Mutating a minibinder against an armadillo repeat protein

The target is an armadillo repeat-containing domain-containing protein from Neobatrachia.

Target sequence: MSVTNNYHDYLEDYIPCFFTLLVDGEEATKVHTLKVLVNLSANPSMTLVLLSSKAPSSLTNLFGSNTNREILIRALTFAANLSENLDRQQHSNGQRHYEDYSLYAFLFRDKTMFQRNLVALLQHPDKDIKEHVARLVCPQKLN

Starting binder, 86 residues: MSLREFKEEFEKLMEELEEAKKNGDDDKAEEVFKKALKLPKEFYEEIKEDSDNGDGGGGNDDDNEDAIEYLMEALAMLLEIFFYVV

Co-folded model of the target and the binder:
Amino acid sequence: MSVTNNYHDYLEDYIPCFFTLLVDGEEATKVHTLKVLVNLSANPSMTLVLLSSKAPSSLTNLFGSNTNREILIRALTFAANLSENLDRQQHSNGQRHYEDYSLYAFLFRDKTMFQRNLVALLQHPDKDIKEHVARLVCPQKLN
Amino acid sequence: MSLREFKEEFEKLMEELEEAKKNGDDDKAEEVFKKALKLPKEFYEEIKEDSDNGDGGGGNDDDNEDAIEYLMEALAMLLEIFFYVV
Repeated sequence: MSVTNNYHDYLEDYIPCFFTLLVDGEEATKVHTLKVLVNLSANPSMTLVLLSSKAPSSLTNLFGSNTNREILIRALTFAANLSENLDRQQHSNGQRHYEDYSLYAFLFRDKTMFQRNLVALLQHPDKDIKEHVARLVCPQKLN
Repeated sequence: MSLREFKEEFEKLMEELEEAKKNGDDDKAEEVFKKALKLPKEFYEEIKEDSDNGDGGGGNDDDNEDAIEYLMEALAMLLEIFFYVV
């Protein structure tokens, strides 16, 4: 078992605290926390633990149209990384049950506030924001 | 441990980490990374413990917010050194 190839696992116990900081922290702290979370989400092996971790339901407020640009772009990148990793891993036959308190429940279940926020963001005046939202709402351009 | 002491120790470890990576010494880099991660963990638990034990009297929430901000900045920098996939 090669623990040396996955330094991200040292942070697993702190993931719920990171999500709390995204709700309760000052804006600079939110930016730094999102830099950490984006890095973790780039590692496909972290996808299950990130999605399974407890998150505050108000986390979806990060995706509002008035959210600071630096926060919003990184939050969208984080969600897009998770969405893309989840799509790649759906063929693994993992019978994945996510608790109601989980990040997955607030982002990727049907009819979530996150999904409503994404639709609203398609009309955001910032071009980069709209491009990041397109990654999330257009999972398959041909369908 | 004070925020200043944490910053000084963390910066020393970051210099050691960068030197190990520059030299291609993966075993040393892993050793230093584990040390560098322990400091933020210990410091965070100290900050959390102070916050939990506050009796609503005279806590310095602004000082804790500054410490948390630096801790998250430090973690972000540490991960960028090891995980250069963007």

All structures and outcomes here are computed predictions, judged at the binding interface, and none is measured.

Step 1. In the binder's third helix, Ile68 rests on target Leu21 and Glu69 on target Ala28. Would you expect arginine in place of Ile68, with tyrosine in place of Glu69, to loosen the hold on the target? Prediction: yes, it loosens relative to the parent (the best design so far, here the starting binder). No reliable pose emerges. A charge beside leucine or a bulky ring beside alanine may fit poorly. The parent stays.

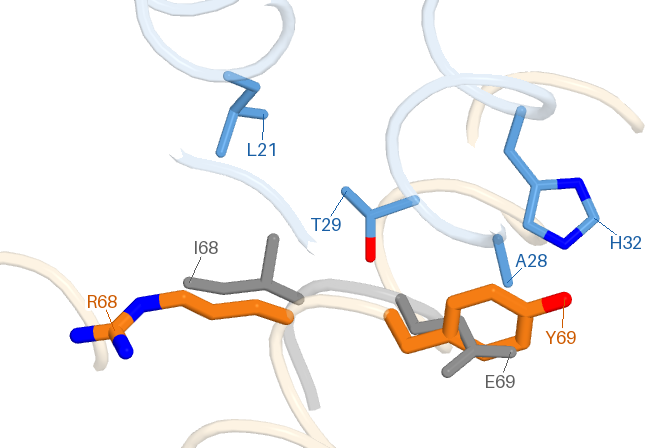
Binder Arg68 and Tyr69, laid onto the parent's pose near target Leu21, Ala28, Thr29 and His32, with old side chains gray, new ones orange and target residues blue. Here and below, any dashes link polar atoms that lie close in one sampled model; the text goes by what most predictions agree on, which may be fewer bonds.

Step 2. Binder Glu30, in the second helix, and Phe82, in the third, both touch target Tyr7, while Ala76 touches target Lys35. Does binding get worse or better with arginine in place of Glu30, aspartate in place of Ala76 and isoleucine in place of Phe82? Prediction: better, most likely. Asp76 forms a salt bridge with target Lys35 and a hydrogen bond to target His32. Arg30 and Ile82 keep hold of Tyr7, and Ile82 adds target Asn6. Charge pairing plausibly helps, though no mutation is tested alone. This variant becomes the parent.

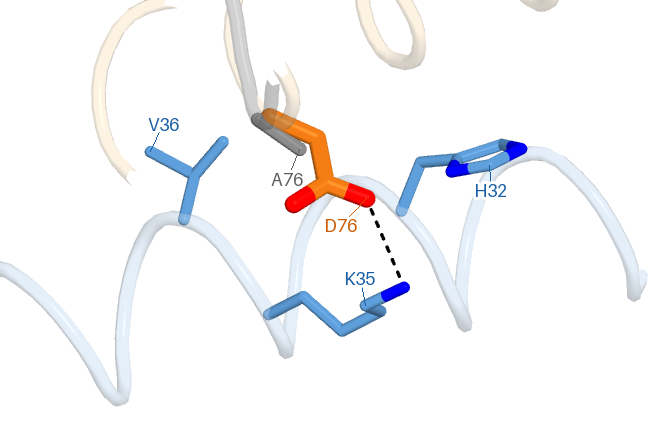
Aspartate in place of binder Ala76, with target His32, Lys35 and Val36.

Step 3. Binder Glu45, in the second helix, hydrogen-bonds to target Tyr14, and Asp76 pairs with target His32 and Lys35. Should arginine in place of Glu45, with valine in place of Asp76, be considered a gain-of-binding variant? Prediction: no, it loses binding heavily. The binder finds no convincing placement. Valine cannot make aspartate's polar bonds and is a poor helix former, while reversing the charge at 45 may disturb the bond to Tyr14. Neither mutation is kept.

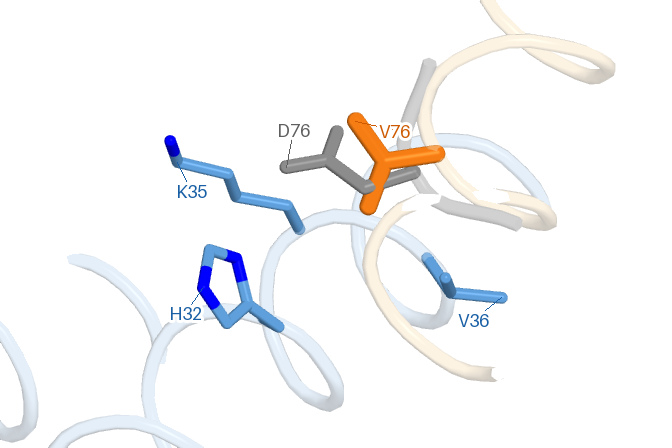
Valine in place of binder Asp76, with target His32, Lys35 and Val36.

Step 4. Binder Ile68 lies against target Leu21, and Leu75 against target Phe18. What happens to affinity with arginine in place of Ile68 and phenylalanine in place of Leu75? Prediction: affinity falls sharply. Phe75 touches target Leu11 and Phe18, but Arg68 only grazes Leu21, and the second helix loses contacts with target Tyr7 and Tyr10. Arginine may be a poor cover for Leu21, or the new ring may be crowded. The parent stands.

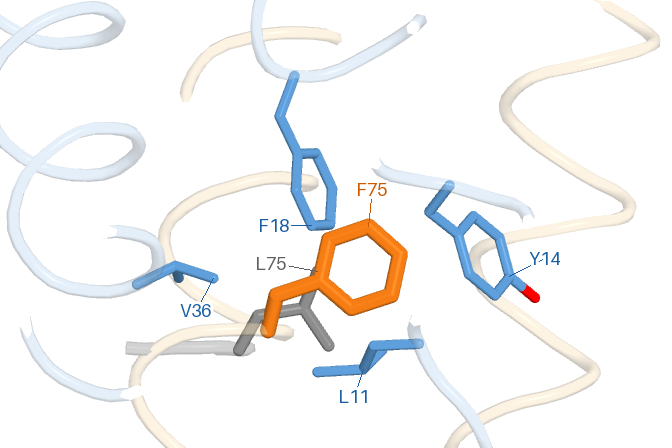
Phenylalanine in place of binder Leu75, with target Leu11, Tyr14, Phe18 and Val36.

Step 5. Binder Tyr44, in the second helix, meets target Cys17, and Glu69 meets target Ala28. With histidine in place of Tyr44 and tyrosine in place of Glu69, does the binder hold more tightly or more loosely than the parent? Prediction: much more loosely. The pose is too uncertain to read. Tyr69 has now featured in two setbacks, but the smaller, more polar ring at 44 could also be responsible. Both are dropped.

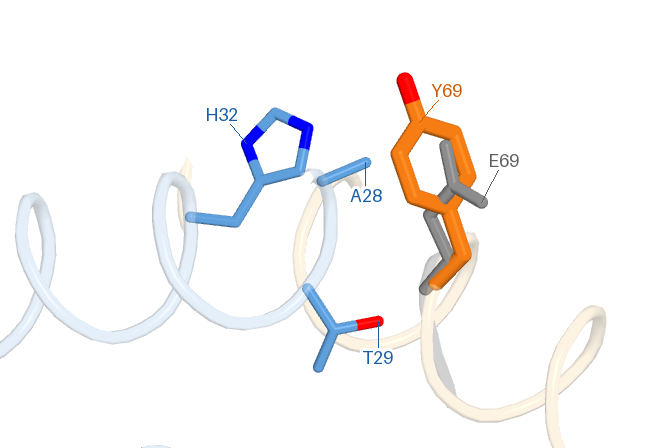
Tyrosine in place of binder Glu69, laid onto the parent's pose near target Ala28, Thr29 and His32.

Step 6. Binder Met72 spans target Phe18, Leu21, Thr33 and Val36, and Leu75, a helical turn away, also touches Phe18. Would you expect alanine in place of Met72, with phenylalanine in place of Leu75, to loosen the hold? Prediction: no, it tightens. The binder shifts, Ala72 settles against target Thr29, and Phe75 reaches target Tyr14, Cys17, Phe18 and Leu21. Binder Phe33 and Leu37 gain contact with target Leu11. The same phenylalanine fared badly alongside Met72 and Arg68, so trimming 72 may make room for it, although the absence of Arg68 could matter too. This is the new parent.

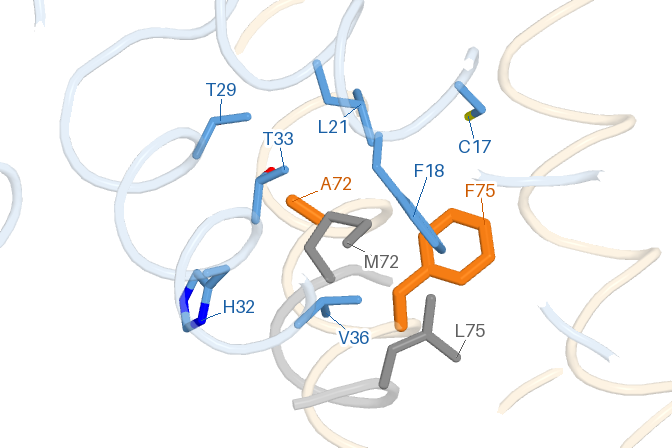
Binder Ala72 and Phe75, with target Cys17, Phe18, Leu21, Thr29, His32, Thr33 and Val36.

Step 7. Binder Glu73 touches target His32, Asp76 bonds with target His32 and Lys35, and Leu79 nestles against target Leu11, Val36 and Asn39. Is binding worse or better with aspartate in place of Glu73, glutamate in place of Asp76 and tyrosine in place of Leu79? Prediction: much worse, most likely. Both acids keep their partners, though binder Glu80 loses its salt bridge to Lys35. Tyr79 trades Val36 for target Leu40, suggesting that the larger, hydroxyl-bearing ring fits leucine's site poorly. The parent is retained.

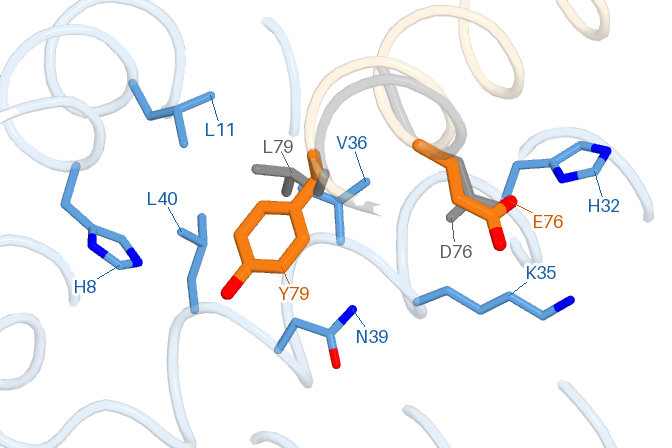
Binder Tyr79 and Glu76, with target His8, Leu11, His32, Lys35, Val36, Asn39 and Leu40.

Step 8. Binder Leu37 sits among target Tyr10, Leu11 and Tyr14, while Asp76 faces target His32 and Lys35. Is asparagine in place of Leu37, with glutamate in place of Asp76, a gain-of-binding variant? Prediction: no, it loses a great deal of binding. No dependable pose is found. Glu76 could still make its polar bonds in step 7, so suspicion leans toward a polar amide amid hydrophobic neighbors, though both Glu76 variants fare badly. Neither mutation carries forward.

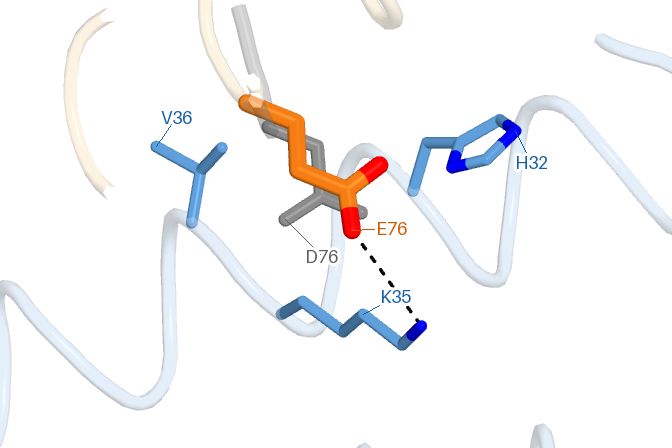
Glutamate in place of binder Asp76, with target His32, Lys35 and Val36.

Step 9. Binder Tyr44 now covers target Cys17, Thr20 and Leu21, and Phe75 contacts target Tyr14, Cys17, Phe18 and Leu21. What happens to affinity with arginine in place of Tyr44 and tryptophan in place of Phe75? Prediction: affinity falls. The pose moves, Arg44 finds no lasting partner, and Trp75 keeps only Cys17 and Leu21. Tryptophan may be too large for this site, and the cover from Tyr44 is gone as well. The parent stays.

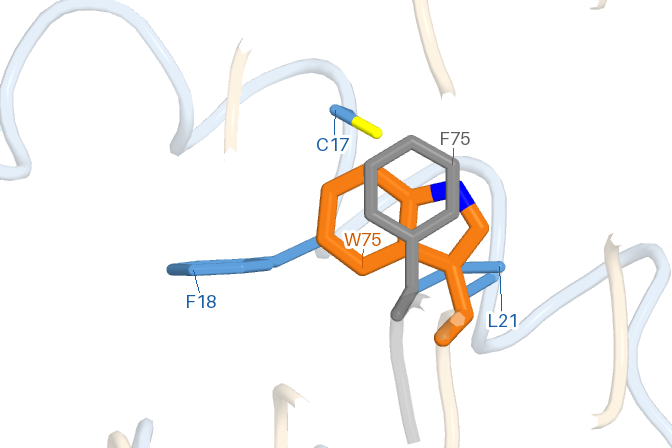
Tryptophan in place of binder Phe75, with the parent laid onto the new pose near target Cys17, Phe18 and Leu21.

Step 10. At opposite ends of the binder's third helix, Glu65 lies close to the like-charged target loop residue Glu26, and Ile82 touches target Tyr7. With histidine in place of Glu65 and lysine in place of Ile82, is the hold tighter or looser than the parent's? Prediction: far looser. The binder repositions, with His65 against target Asp24 and Lys82 lacking steady contact. Binder Lys41 gains a salt bridge to target Asp13, but Phe33 leaves target Tyr10 and Leu11. Lost hydrophobic packing probably outweighs the improved charge pairing. Both mutations are discarded.

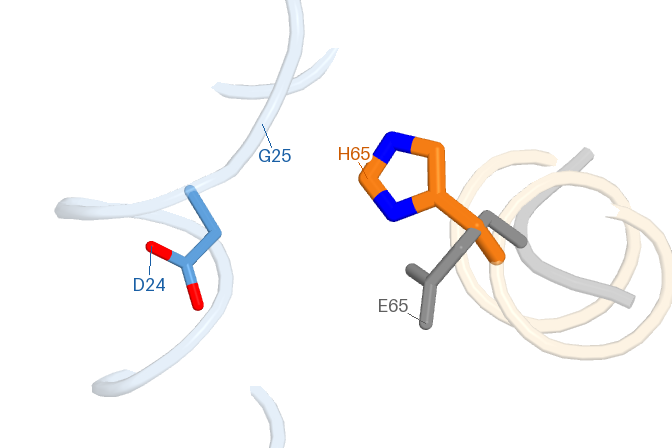
Histidine in place of binder Glu65, with the parent laid onto the new pose near target Asp24 and Gly25.

Step 11. Binder Phe33 lies against target Tyr7, Tyr10 and Leu11, and Phe75 occupies the patch around target Phe18. Would you expect valine in place of Phe33, with aspartate in place of Phe75, to loosen the hold? Prediction: yes, it loosens greatly. The complex has no trustworthy pose. Valine likely lacks the ring's reach, and burying aspartate on a nonpolar surface should be costly. The parent is unchanged.

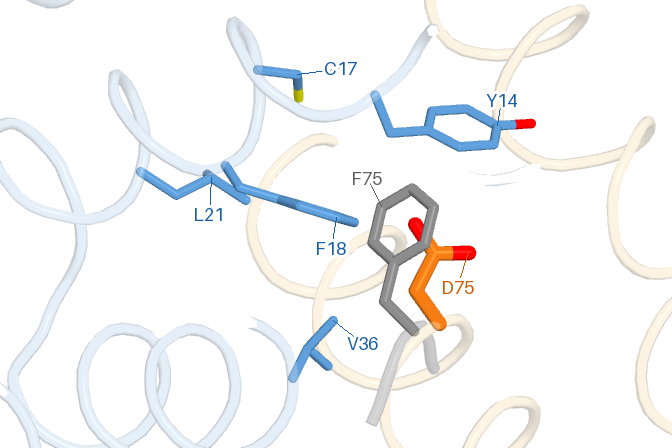
Aspartate in place of binder Phe75, with target Tyr14, Cys17, Phe18, Leu21 and Val36.

Step 12. Binder Tyr44 and Phe75 share target Cys17 and Leu21, and Asp76 bonds with target His32 and Lys35. Does binding get worse or better with asparagine in place of Tyr44, valine in place of Phe75 and tyrosine in place of Asp76? Prediction: far worse, most likely. Asn44 makes no stable contact, Val75 touches target Leu11, Phe18 and Val36 instead, and Tyr76 leans on Lys35 and Val36 without polar bonds. Losing both rings over Cys17 and Leu21 is a plausible cause. None of the three is kept.

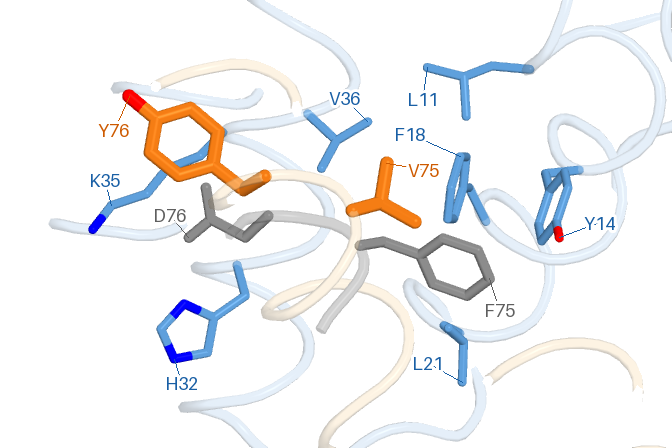
Binder Val75 and Tyr76, with target Leu11, Tyr14, Phe18, Leu21, His32, Lys35 and Val36.

Step 13. Binder Lys41 rests on target Tyr14, and Tyr44 on target Cys17, Thr20 and Leu21. Should leucine in place of Lys41, with valine in place of Tyr44, count as a gain-of-binding variant? Prediction: no, it loses much of its binding. No clear pose forms. Both replacements are hydrophobic but shorter, so reach may matter more here than greasiness. The parent stands.

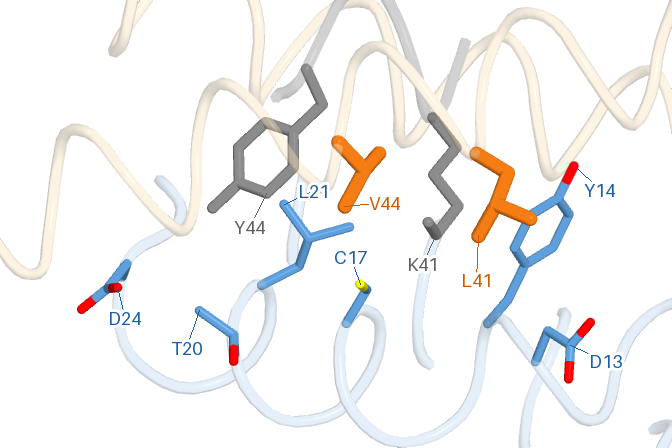
Binder Val44 and Leu41, with target Asp13, Tyr14, Cys17, Thr20, Leu21 and Asp24.

Step 14. Binder Glu73 touches target His32, and Asp76 holds a hydrogen bond to that histidine and a salt bridge to target Lys35. What happens to affinity with lysine in place of Glu73 and alanine in place of Asp76? Prediction: affinity rises. Lys73 stays on His32, Ala76 only brushes His32, Lys35 and target Val36, and binder Leu71 picks up target Leu21. Binder Glu80 also gives up its bridge to Lys35. These contacts do not readily explain the gain, though alanine favors helices and avoids the cost of stripping water from a charge. This variant becomes the parent.

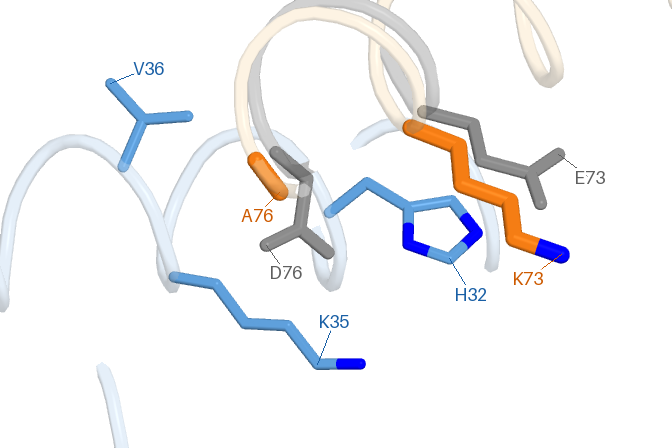
Binder Ala76 and Lys73, with target His32, Lys35 and Val36.

Step 15. Binder Phe33 contacts target Tyr7, Tyr10 and Leu11, and Phe83, near the binder's C-terminus, contacts target Asn39. With glutamate in place of Phe33 and leucine in place of Phe83, does the variant bind more tightly or more loosely than the parent? Prediction: much more loosely. Its placement is unresolved. A charge within that aromatic and aliphatic cluster seems the likelier cause, though Leu83 may contribute. Both are dropped.

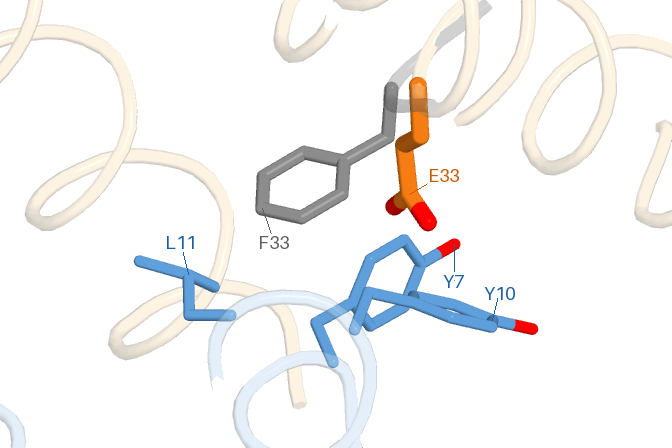
Glutamate in place of binder Phe33, laid onto the parent's pose near target Tyr7, Tyr10 and Leu11.

Step 16. Binder Lys34 lies along target Tyr10, and Phe83 against target Asn39. Would you expect phenylalanine in place of Lys34, with tyrosine in place of Phe83, to loosen the hold? Prediction: yes, it loosens markedly. Phe34 moves to target Tyr7, and Tyr83 scarcely reaches Tyr7 or Asn39. Binder Arg30 loses Tyr7, and Phe33 loses Tyr10 and target Leu11, so the added ring may displace neighbors that already fit well. The parent stays.

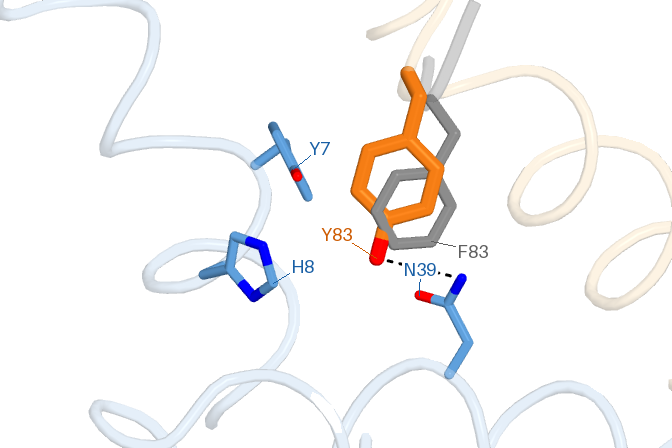
Tyrosine in place of binder Phe83, with target Tyr7, His8 and Asn39.

The best design overall comes from step 14, and it is predicted to bind far better than the start, with a confidently modelled interface. It carries Arg30, Ala72, Lys73, Phe75 and Ile82, while position 76 has returned to alanine.

Final binder: MSLREFKEEFEKLMEELEEAKKNGDDDKAREVFKKALKLPKEFYEEIKEDSDNGDGGGGNDDDNEDAIEYLAKAFAMLLEIIFYVV

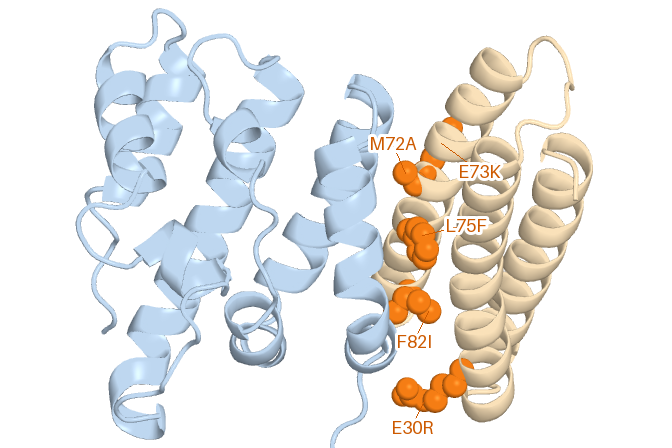
The whole final complex, with the target pale blue, the binder pale orange and side chains that differ from the start as orange spheres.

Because mutations always came in groups, preferences at single positions are inferences. The predictions favor a largely hydrophobic face built from two binder helices. On the second helix, Phe33 and Leu37 cover the target's cluster of Tyr7, Tyr10, Leu11 and Tyr14. Long side chains at 30, 34 and 41 flank them, with Arg30 hydrogen-bonding to target Tyr10, and the ring of Tyr44 covers target Thr20 and Leu21.

On the binder's third helix, the predictions favor phenylalanine at 75 against target Tyr14, Phe18 and Leu21, paired with a small residue at 72. They also favor Leu79 against target Leu11, Val36 and Asn39, and nonpolar residues at 68, 82 and 83. Near target His32 and Lys35, Lys73 with Ala76 does best, so a salt bridge there appears dispensable.

The predictions argue against charged or polar residues at binder positions 33, 37, 68, 75 and 82, against shrinking Phe33, Tyr44 or Phe75, and against new bulky rings at 34, 69, 76 and 79 or tryptophan at 75.